An isoleucine on a helix sits at the middle of this site, with leucine and alanine beside it and charged residues, many of them acidic, around the edge. The target is a GreA/GreB transcription elongation factor C-terminal domain-containing protein from Sphingomonadales, possibly just one domain of it, and the binder was an antibody Fv. Nothing here was made or assayed: all structures and outcomes were computed.

Target sequence: MIADAPASLRPAIILADKEADTLLELAIALSDRCPDLCRMLADEVDRAKIVAKSDLPSNVTTIGSIVRFHDEGSGAVRTVEIVYPSQADIALDRVSVMSPIGAGLIGLSEGQSISWPDLQGRYRRLSIQRVTNPSKSDER

Starting design: VH: DVQLQESGPSLVKPSQTLSLTCSVTGDGTRSPLMSWIRKFPGNRLEYMGYVLVRDKTNYNPSLKSRISITRDTSKNQYYLDLNSVTTEDTATYYCANLLEGYWGQGTLVTVSA VL: DIVLTQSPATLSVTPGNSVSLSCRASQSVGDSLHWYQQKSHESPRLLIKAANMRVSGIPSRFSGSGSGTDFTLSINSVETEDFGMYFCQQRKQNPWTFGGGTKLEIK

The predicted pose of the binder on its target:
Amino acid sequence: MIADAPASLRPAIILADKEADTLLELAIALSDRCPDLCRMLADEVDRAKIVAKSDLPSNVTTIGSIVRFHDEGSGAVRTVEIVYPSQADIALDRVSVMSPIGAGLIGLSEGQSISWPDLQGRYRRLSIQRVTNPSKSDER
Amino acid sequence: DVQLQESGPSLVKPSQTLSLTCSVTGDGTRSPLMSWIRKFPGNRLEYMGYVLVRDKTNYNPSLKSRISITRDTSKNQYYLDLNSVTTEDTATYYCANLLEGYWGQGTLVTVSA
Amino acid sequence: DIVLTQSPATLSVTPGNSVSLSCRASQSVGDSLHWYQQKSHESPRLLIKAANMRVSGIPSRFSGSGSGTDFTLSINSVETEDFGMYFCQQRKQNPWTFGGGTKLEIK
Repeated sequence: MIADAPASLRPAIILADKEADTLLELAIALSDRCPDLCRMLADEVDRAKIVAKSDLPSNVTTIGSIVRFHDEGSGAVRTVEIVYPSQADIALDRVSVMSPIGAGLIGLSEGQSISWPDLQGRYRRLSIQRVTNPSKSDER
Repeated sequence: DVQLQESGPSLVKPSQTLSLTCSVTGDGTRSPLMSWIRKFPGNRLEYMGYVLVRDKTNYNPSLKSRISITRDTSKNQYYLDLNSVTTEDTATYYCANLLEGYWGQGTLVTVSA
Repeated sequence: DIVLTQSPATLSVTPGNSVSLSCRASQSVGDSLHWYQQKSHESPRLLIKAANMRVSGIPSRFSGSGSGTDFTLSINSVETEDFGMYFCQQRKQNPWTFGGGTKLEIK
């Protein structure tokens, strides 16, 4: 594939139906503290492709995914686990889905990228290199 | 700035449906949630409900049998329908993004025979 | 429904003096308590969100405190532009509810 999407393109994300609902509830509950992020995440959910959980592709970032990605802003490649806010832990590289990184990656497939703002509102590109999903028996 | 504007009839007869439109304009981003609130004579505010992205709704239980809140994303408009109104539904009606604190100017609706 | 009781119903103050407005919830709302100002013929304006977070553009003389069931809006050195109605709102539980309001008027 010769061309990557232009930096301004936002590919539709893919979400399981129950996770889409949970993300919206979190966006409402946390909007007082991070209003811009919550608004942007809700907009991503609004335009998402919603599938049944059983139809969610194995290469899509979801809660519990371990994601290796390139952050164009810092130039770094990082590997993080995407978790709910209560489970976040910087020391274990567990990143809240309600953080700039987590919200920017959720629902994206391996090989996709998105233009997404950092904590200061500065846009940069996040590019997914690998998504690893844990076994189904670890669904919490 | 984001601007919210309510529109619709100022007079509705008892037993009819009150229908209002909220139009969103300005250089803001889309709201994930739009609420309807009404202010009765005597300065009492009542939350009526909201509509969320993907058309998820949340209604005040006291109104649930009579209320419908919908949206049209292509027009950036939100709608309130309140069925079977009585004179007790006379109020100033506001649309509001309560999460970001933006309110429309309000529109007075009188329910009278 | 969570009932929010605001007191006093009316508060007369000379500009330059400080005041406190009370909002009491019938059950805990955590910190999900918000304060609005509404002047005559205007729409409500959000002042304080999440009990104590002043909204951008709101003067520093406004502050909020409290958690759970007892909340206070404080206005240090009231200015003439501050007169009007003040409402609290909880967004902890459906239905979201407002208090009955406190009218701040010139003495």

Numbering runs sequentially along each chain, not by an antibody scheme. Binder residues are labelled heavy-chain or light-chain, and all others belong to the target.

At the start, that isoleucine, Ile28, was covered by heavy-chain Leu33, Leu52 and Leu99 and light-chain Trp96. Around it, heavy-chain Arg30, Lys56 and Arg71 formed salt bridges with the target's Asp43, Asp21 and Asp46, respectively, while light-chain Lys49 and Arg91 converged on Asp32. This was the first working design, the baseline against which new changes were judged.

The first step changed heavy-chain threonine 29 to arginine, heavy-chain leucine 52 to lysine and light-chain arginine 91 to glutamate, and was predicted to weaken binding greatly. No reliable model of the complex emerged, so only the old contacts offered clues. Heavy-chain Thr29 had no lasting contact, but the lysine put a charge where leucine had rested on Ile28, and the glutamate put an acid where arginine had paired with Asp32. Either could have been costly, and the changes were dropped.

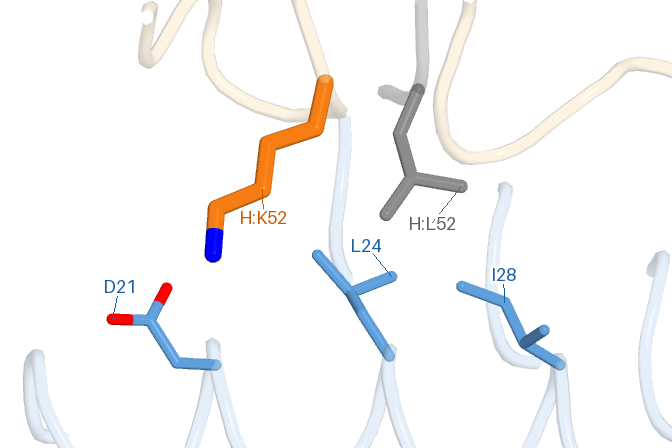
Heavy-chain leucine 52 to lysine near the target's Asp21, Leu24 and Ile28, with the old side chain gray, the new one orange and target residues blue. In every panel, a dashed line is a polar contact in that particular model; the text follows the consensus of the predictions, so the two can differ.

The second step, in CDR-H2, changed heavy-chain leucine 52 to threonine, valine 53 to isoleucine and arginine 54 to lysine. It ranked about level with the working design, which stayed. The shorter threonine only grazed Leu24 and Ile28, while the isoleucine kept Leu24 and Asp46 and added Ala42. The lysine lay against Leu24 and Val45, giving up the arginine's contact with Ile50 and its backbone hydrogen bond to Asp46. Heavy-chain Pro32 also reached Ile28, so new packing may have offset the lost polar contacts, which included the salt bridges of heavy-chain Arg71 and Glu100.

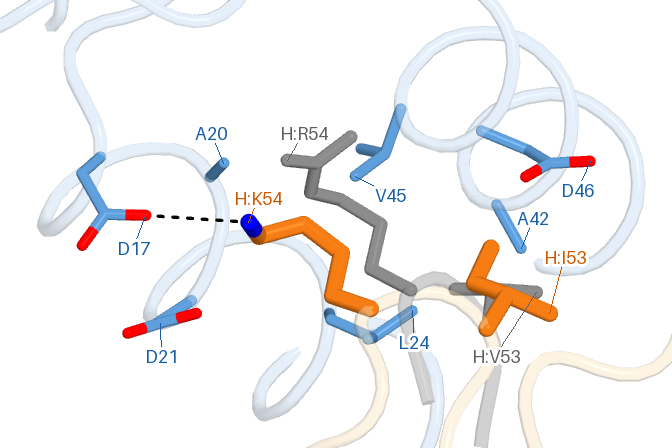
Heavy-chain arginine 54 to lysine and valine 53 to isoleucine, with the target's Asp21, Leu24, Ala42, Val45 and Asp46.

Changing heavy-chain arginine 30 to tryptophan and lysine 56 to asparagine, in the third step, gave a poorer predicted binder and was not kept. The salt bridge to Asp43 became simple packing, the one to Asp21 became a hydrogen bond, and light-chain Lys49 lost its hydrogen bond to the backbone of Asp32. Neutral side chains probably suited this acidic rim less well, though neither change was tested alone.

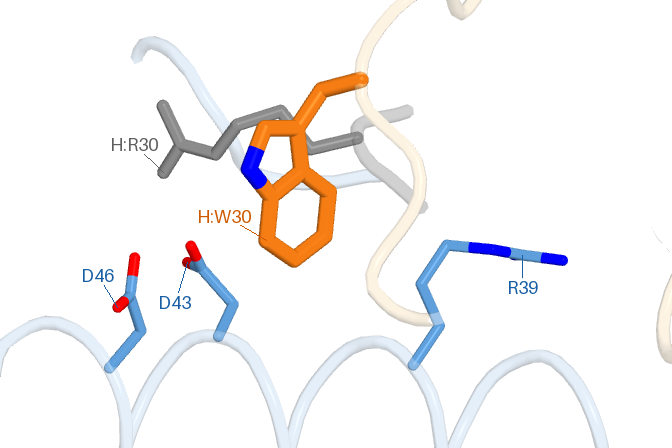
Heavy-chain arginine 30 to tryptophan beside the target's Arg39, Asp43 and Asp46.

The fourth step changed heavy-chain methionine 34 to tryptophan, light-chain valine 55 to methionine and light-chain lysine 92 to glycine, and was predicted to boost binding. These positions, in CDR-H1, CDR-L2 and CDR-L3, had no steady hold on the target before or after, so the contacts did not explain the gain. An effect on loop shape was one possibility. All three changes entered the working design.

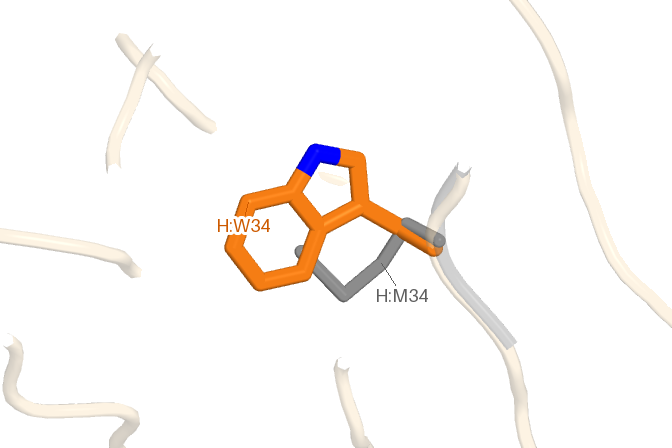
Heavy-chain methionine 34 to tryptophan, with no target residue near enough to be drawn.

In the fifth step, heavy-chain proline 32 to phenylalanine and aspartate 55 to asparagine were together predicted to strengthen binding. The proline, in CDR-H1, had touched only Ala42 in the working design. The phenylalanine spread across Ala27, Ile28, Cys38, Arg39 and Ala42, a helical surface whose small side chains leave room for a ring. Heavy-chain Tyr50 also settled on Ile28, while heavy-chain Arg30 lost both its salt bridge with Asp43 and an unfavorable approach to the target's Arg10. Heavy-chain position 55 made no lasting contact in either form, so the ring was the likelier cause, though it was not isolated. Both changes were carried forward.

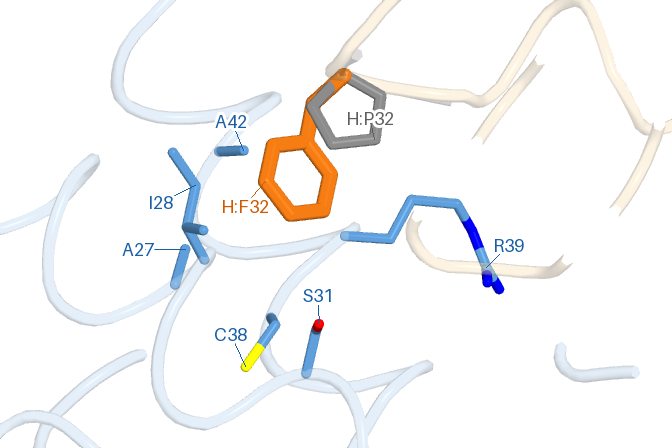
Heavy-chain proline 32 to phenylalanine among the target's Ala27, Ile28, Cys38, Arg39 and Ala42.

The sixth step changed heavy-chain arginine 54 to tyrosine and leucine 99 to asparagine, ranked far worse and was set aside. The tyrosine kept Val45 and the backbone bond to Asp46, traded Ile50 for Ala20 and Leu24, and hydrogen-bonded to Asp21. The asparagine, in CDR-H3, left Ile28 and merely brushed Ser31 and Asp32. The new contacts apparently could not make up for less nonpolar cover on Ile28, less positive charge near the acids, or both.

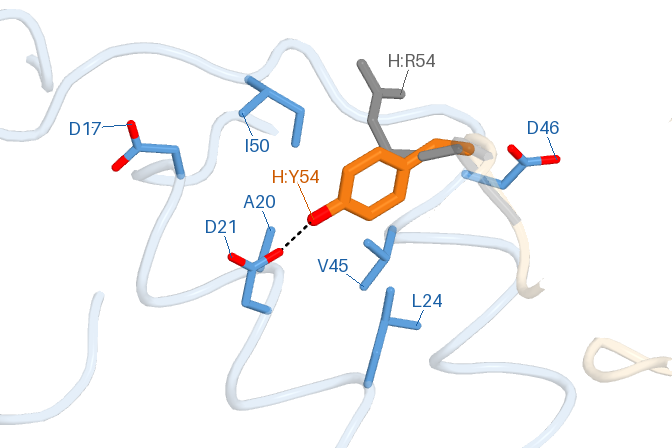
Heavy-chain arginine 54 to tyrosine with the target's Asp21, Leu24, Val45, Asp46 and Ile50.

Heavy-chain aspartate 27 to tyrosine, heavy-chain valine 53 to tryptophan and light-chain lysine 49 to histidine made up the seventh step, which was predicted to diminish binding sharply. The tyrosine lost the aspartate's faint touch on Met1. The tryptophan kept Asp46 but left Leu24, perhaps being too bulky for the space, and heavy-chain Phe32 came off Cys38. The histidine, a framework residue, still lay against Asp32 but made no hydrogen bond to its backbone and would be mostly uncharged. None was retained.

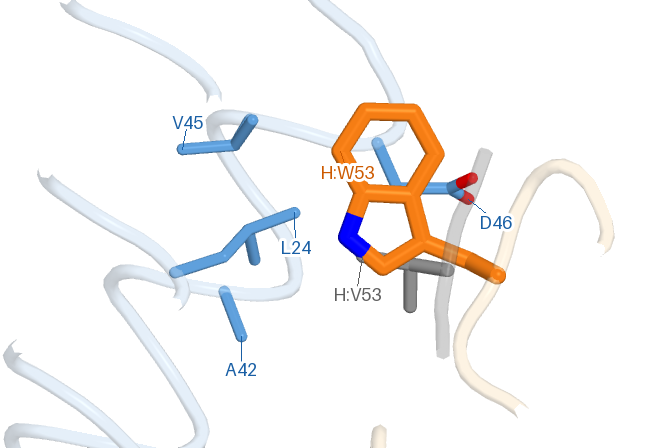
Heavy-chain valine 53 to tryptophan near the target's Leu24, Ala42, Val45 and Asp46.

The eighth step changed heavy-chain phenylalanine 32 to tryptophan, tyrosine 50 to arginine and arginine 54 to phenylalanine. The result was a much poorer predicted binder and was discarded. The tryptophan touched the same target residues as the ring it replaced, which pointed suspicion at the other changes without clearing it. The new arginine hardly reached Ile28, where tyrosine had packed, and the new phenylalanine kept Ile50 but lost Val45 and Asp46.

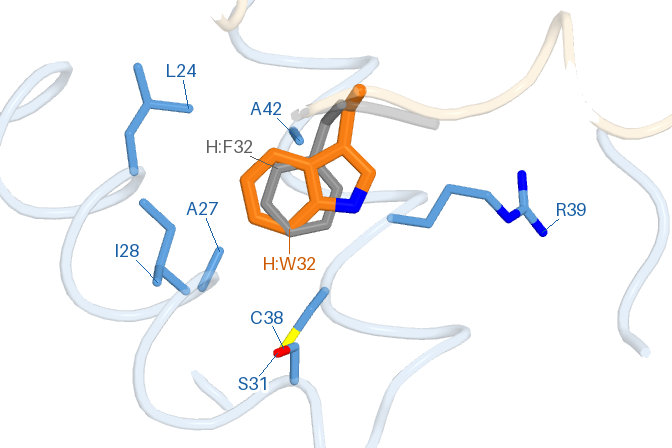
Heavy-chain phenylalanine 32 to tryptophan among the target's Ala27, Ile28, Cys38, Arg39 and Ala42.

In the ninth step, heavy-chain valine 53 to isoleucine and leucine 99 to phenylalanine were predicted to be harmless, though no better, and the working design stood. Both kept their old partners, with the isoleucine adding Val45 and the phenylalanine adding Ser31 to its hold on Ile28. Heavy-chain Arg54 lost its backbone bond, and light-chain His34 replaced light-chain Ala50 against Asp32. Modestly larger nonpolar side chains seemed to fit here without net benefit.

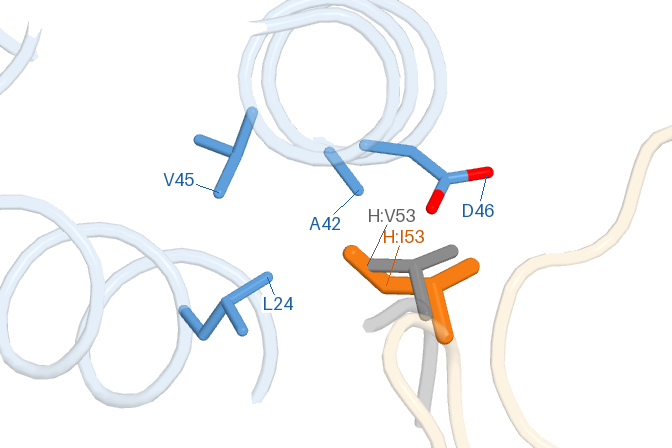
Heavy-chain valine 53 to isoleucine with the target's Leu24, Ala42, Val45 and Asp46.

The tenth step changed heavy-chain phenylalanine 32 back to proline and light-chain lysine 49 to methionine, and was predicted to be very harmful. The proline reached only Ala42, and the methionine no longer held Asp32. Heavy-chain Arg54 and Lys56 also lost their bonds to Asp46 and Asp21. This fitted a role for both the ring and the lysine without separating them, and both stayed in the working design.

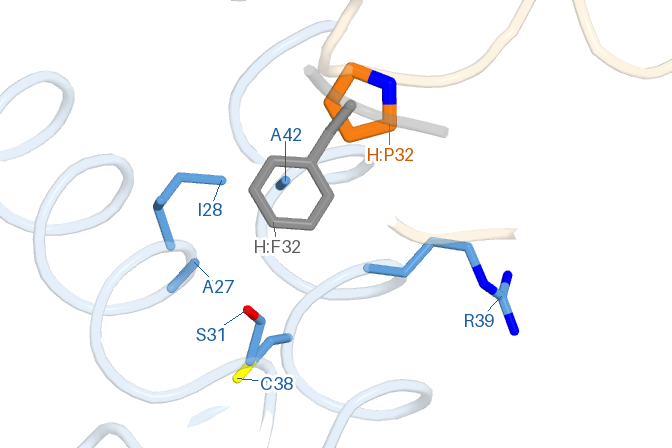
Heavy-chain phenylalanine 32 to proline facing the target's Ala27, Ile28, Cys38, Arg39 and Ala42.

With heavy-chain arginine 54 to tryptophan and light-chain alanine 50 to glutamine, the eleventh step ranked much worse and was not adopted. The tryptophan kept Ile50 and the backbone bond to Asp46 and lay against Asp17 and Ala20, but no longer packed on Val45 or Asp46. The glutamine, in CDR-L2, touched Asp32 as the alanine had. Every aromatic tried at heavy-chain 54 had now accompanied a large predicted loss, whereas lysine had not. That suggested a preference for a flexible positive side chain, although other changes were always present.

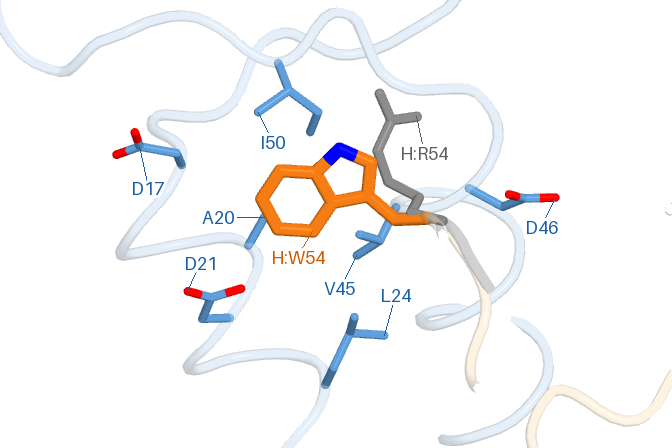
Heavy-chain arginine 54 to tryptophan near the target's Asp17, Ala20, Val45, Asp46 and Ile50.

The twelfth step changed heavy-chain leucine 99 to aspartate, light-chain lysine 49 to glutamate and light-chain arginine 91 to glycine. It was predicted to weaken binding severely and was rejected. The complex could not be modelled with confidence, but the chemistry suggested why: an acid replaced a leucine on Ile28, and Asp32 lost its positive partners, one of them to a like charge.

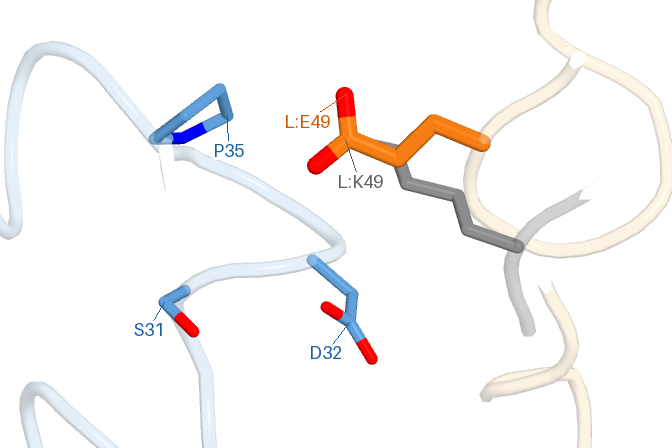
Light-chain lysine 49 to glutamate beside the target's Ser31, Asp32 and Pro35.

Heavy-chain glycine 28 to serine, light-chain aspartate 31 to threonine and light-chain methionine 53 to glutamine, the thirteenth step, left predicted binding about the same and were not taken up. Neither the glycine nor the serine held the target. The threonine gave up the CDR-L1 salt bridge with Arg33, and the glutamine left Arg33 and only skimmed Asp32. Releasing Arg33 thus seemed to cost little, perhaps because water competes well for contacts at the edge of a site.

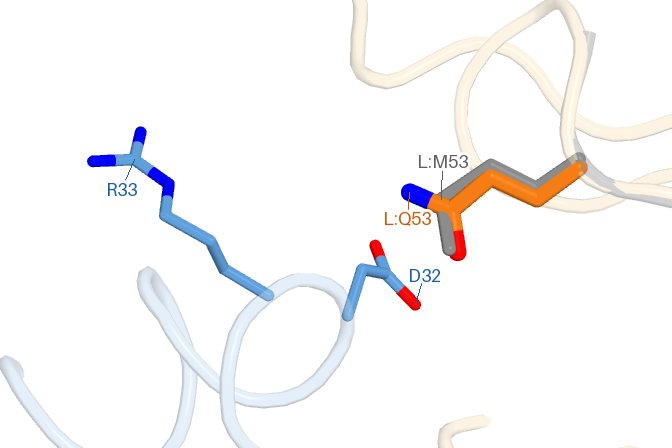
Light-chain methionine 53 to glutamine with the target's Asp32 and Arg33.

The fourteenth step changed heavy-chain tyrosine 50 to serine, heavy-chain leucine 99 to isoleucine and light-chain arginine 91 to proline, and gave a far poorer predicted binder. The serine fell short of Ile28, and the isoleucine, though just as nonpolar as leucine, shifted from Ile28 to Ser31. The proline could form no salt bridge and scarcely met Asp32. Heavy-chain Leu52 also left Leu24, and light-chain Ala50 left Asp32. Loosening the grip on Ile28 and Asp32 together was the probable cause, and the changes were dropped.

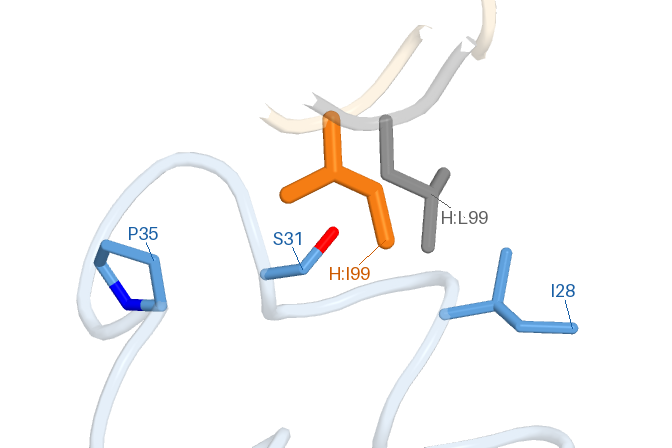
Heavy-chain leucine 99 to isoleucine near the target's Ile28, Ser31 and Pro35.

The best design overall was the one from the fifth step, which ranked far better than the start and had a confidently predicted interface. It carried heavy-chain Phe32, Trp34 and Asn55 and light-chain Met55 and Gly92.

Final design: VH: DVQLQESGPSLVKPSQTLSLTCSVTGDGTRSFLWSWIRKFPGNRLEYMGYVLVRNKTNYNPSLKSRISITRDTSKNQYYLDLNSVTTEDTATYYCANLLEGYWGQGTLVTVSA VL: DIVLTQSPATLSVTPGNSVSLSCRASQSVGDSLHWYQQKSHESPRLLIKAANMRMSGIPSRFSGSGSGTDFTLSINSVETEDFGMYFCQQRGQNPWTFGGGTKLEIK

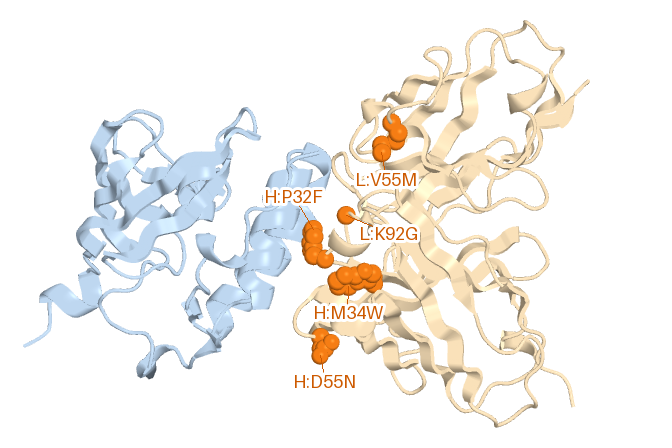
The final complex, with the target pale blue, the binder pale orange and side chains that differ from the start shown as orange spheres.

For this target, the predictions favored close nonpolar cover over Ile28, supplied by heavy-chain Leu33, Tyr50, Leu52 and Leu99 and light-chain Trp96, with phenylalanine at heavy-chain 32 extending it to Ala27, Cys38, Arg39 and Ala42. Leucine or phenylalanine suited heavy-chain 99, and valine or isoleucine suited heavy-chain 53, against Leu24. Around this core they favored positive side chains: light-chain Lys49 and Arg91 at Asp32, heavy-chain Lys56 at Asp21, and arginine or lysine at heavy-chain 54. Contacts with Arg33 and Asp43 appeared dispensable, and heavy-chain Arg30 ended up close to the like charge of Arg39, an unresolved liability.

The predictions argued against charges over Ile28, side chains at heavy-chain 50 or 99 that failed to reach it, acidic or neutral replacements for the positive partners of Asp32, tryptophan at heavy-chain 53 and aromatics at heavy-chain 54. Since every step combined changes, each of these preferences remained an inference from the pattern across steps.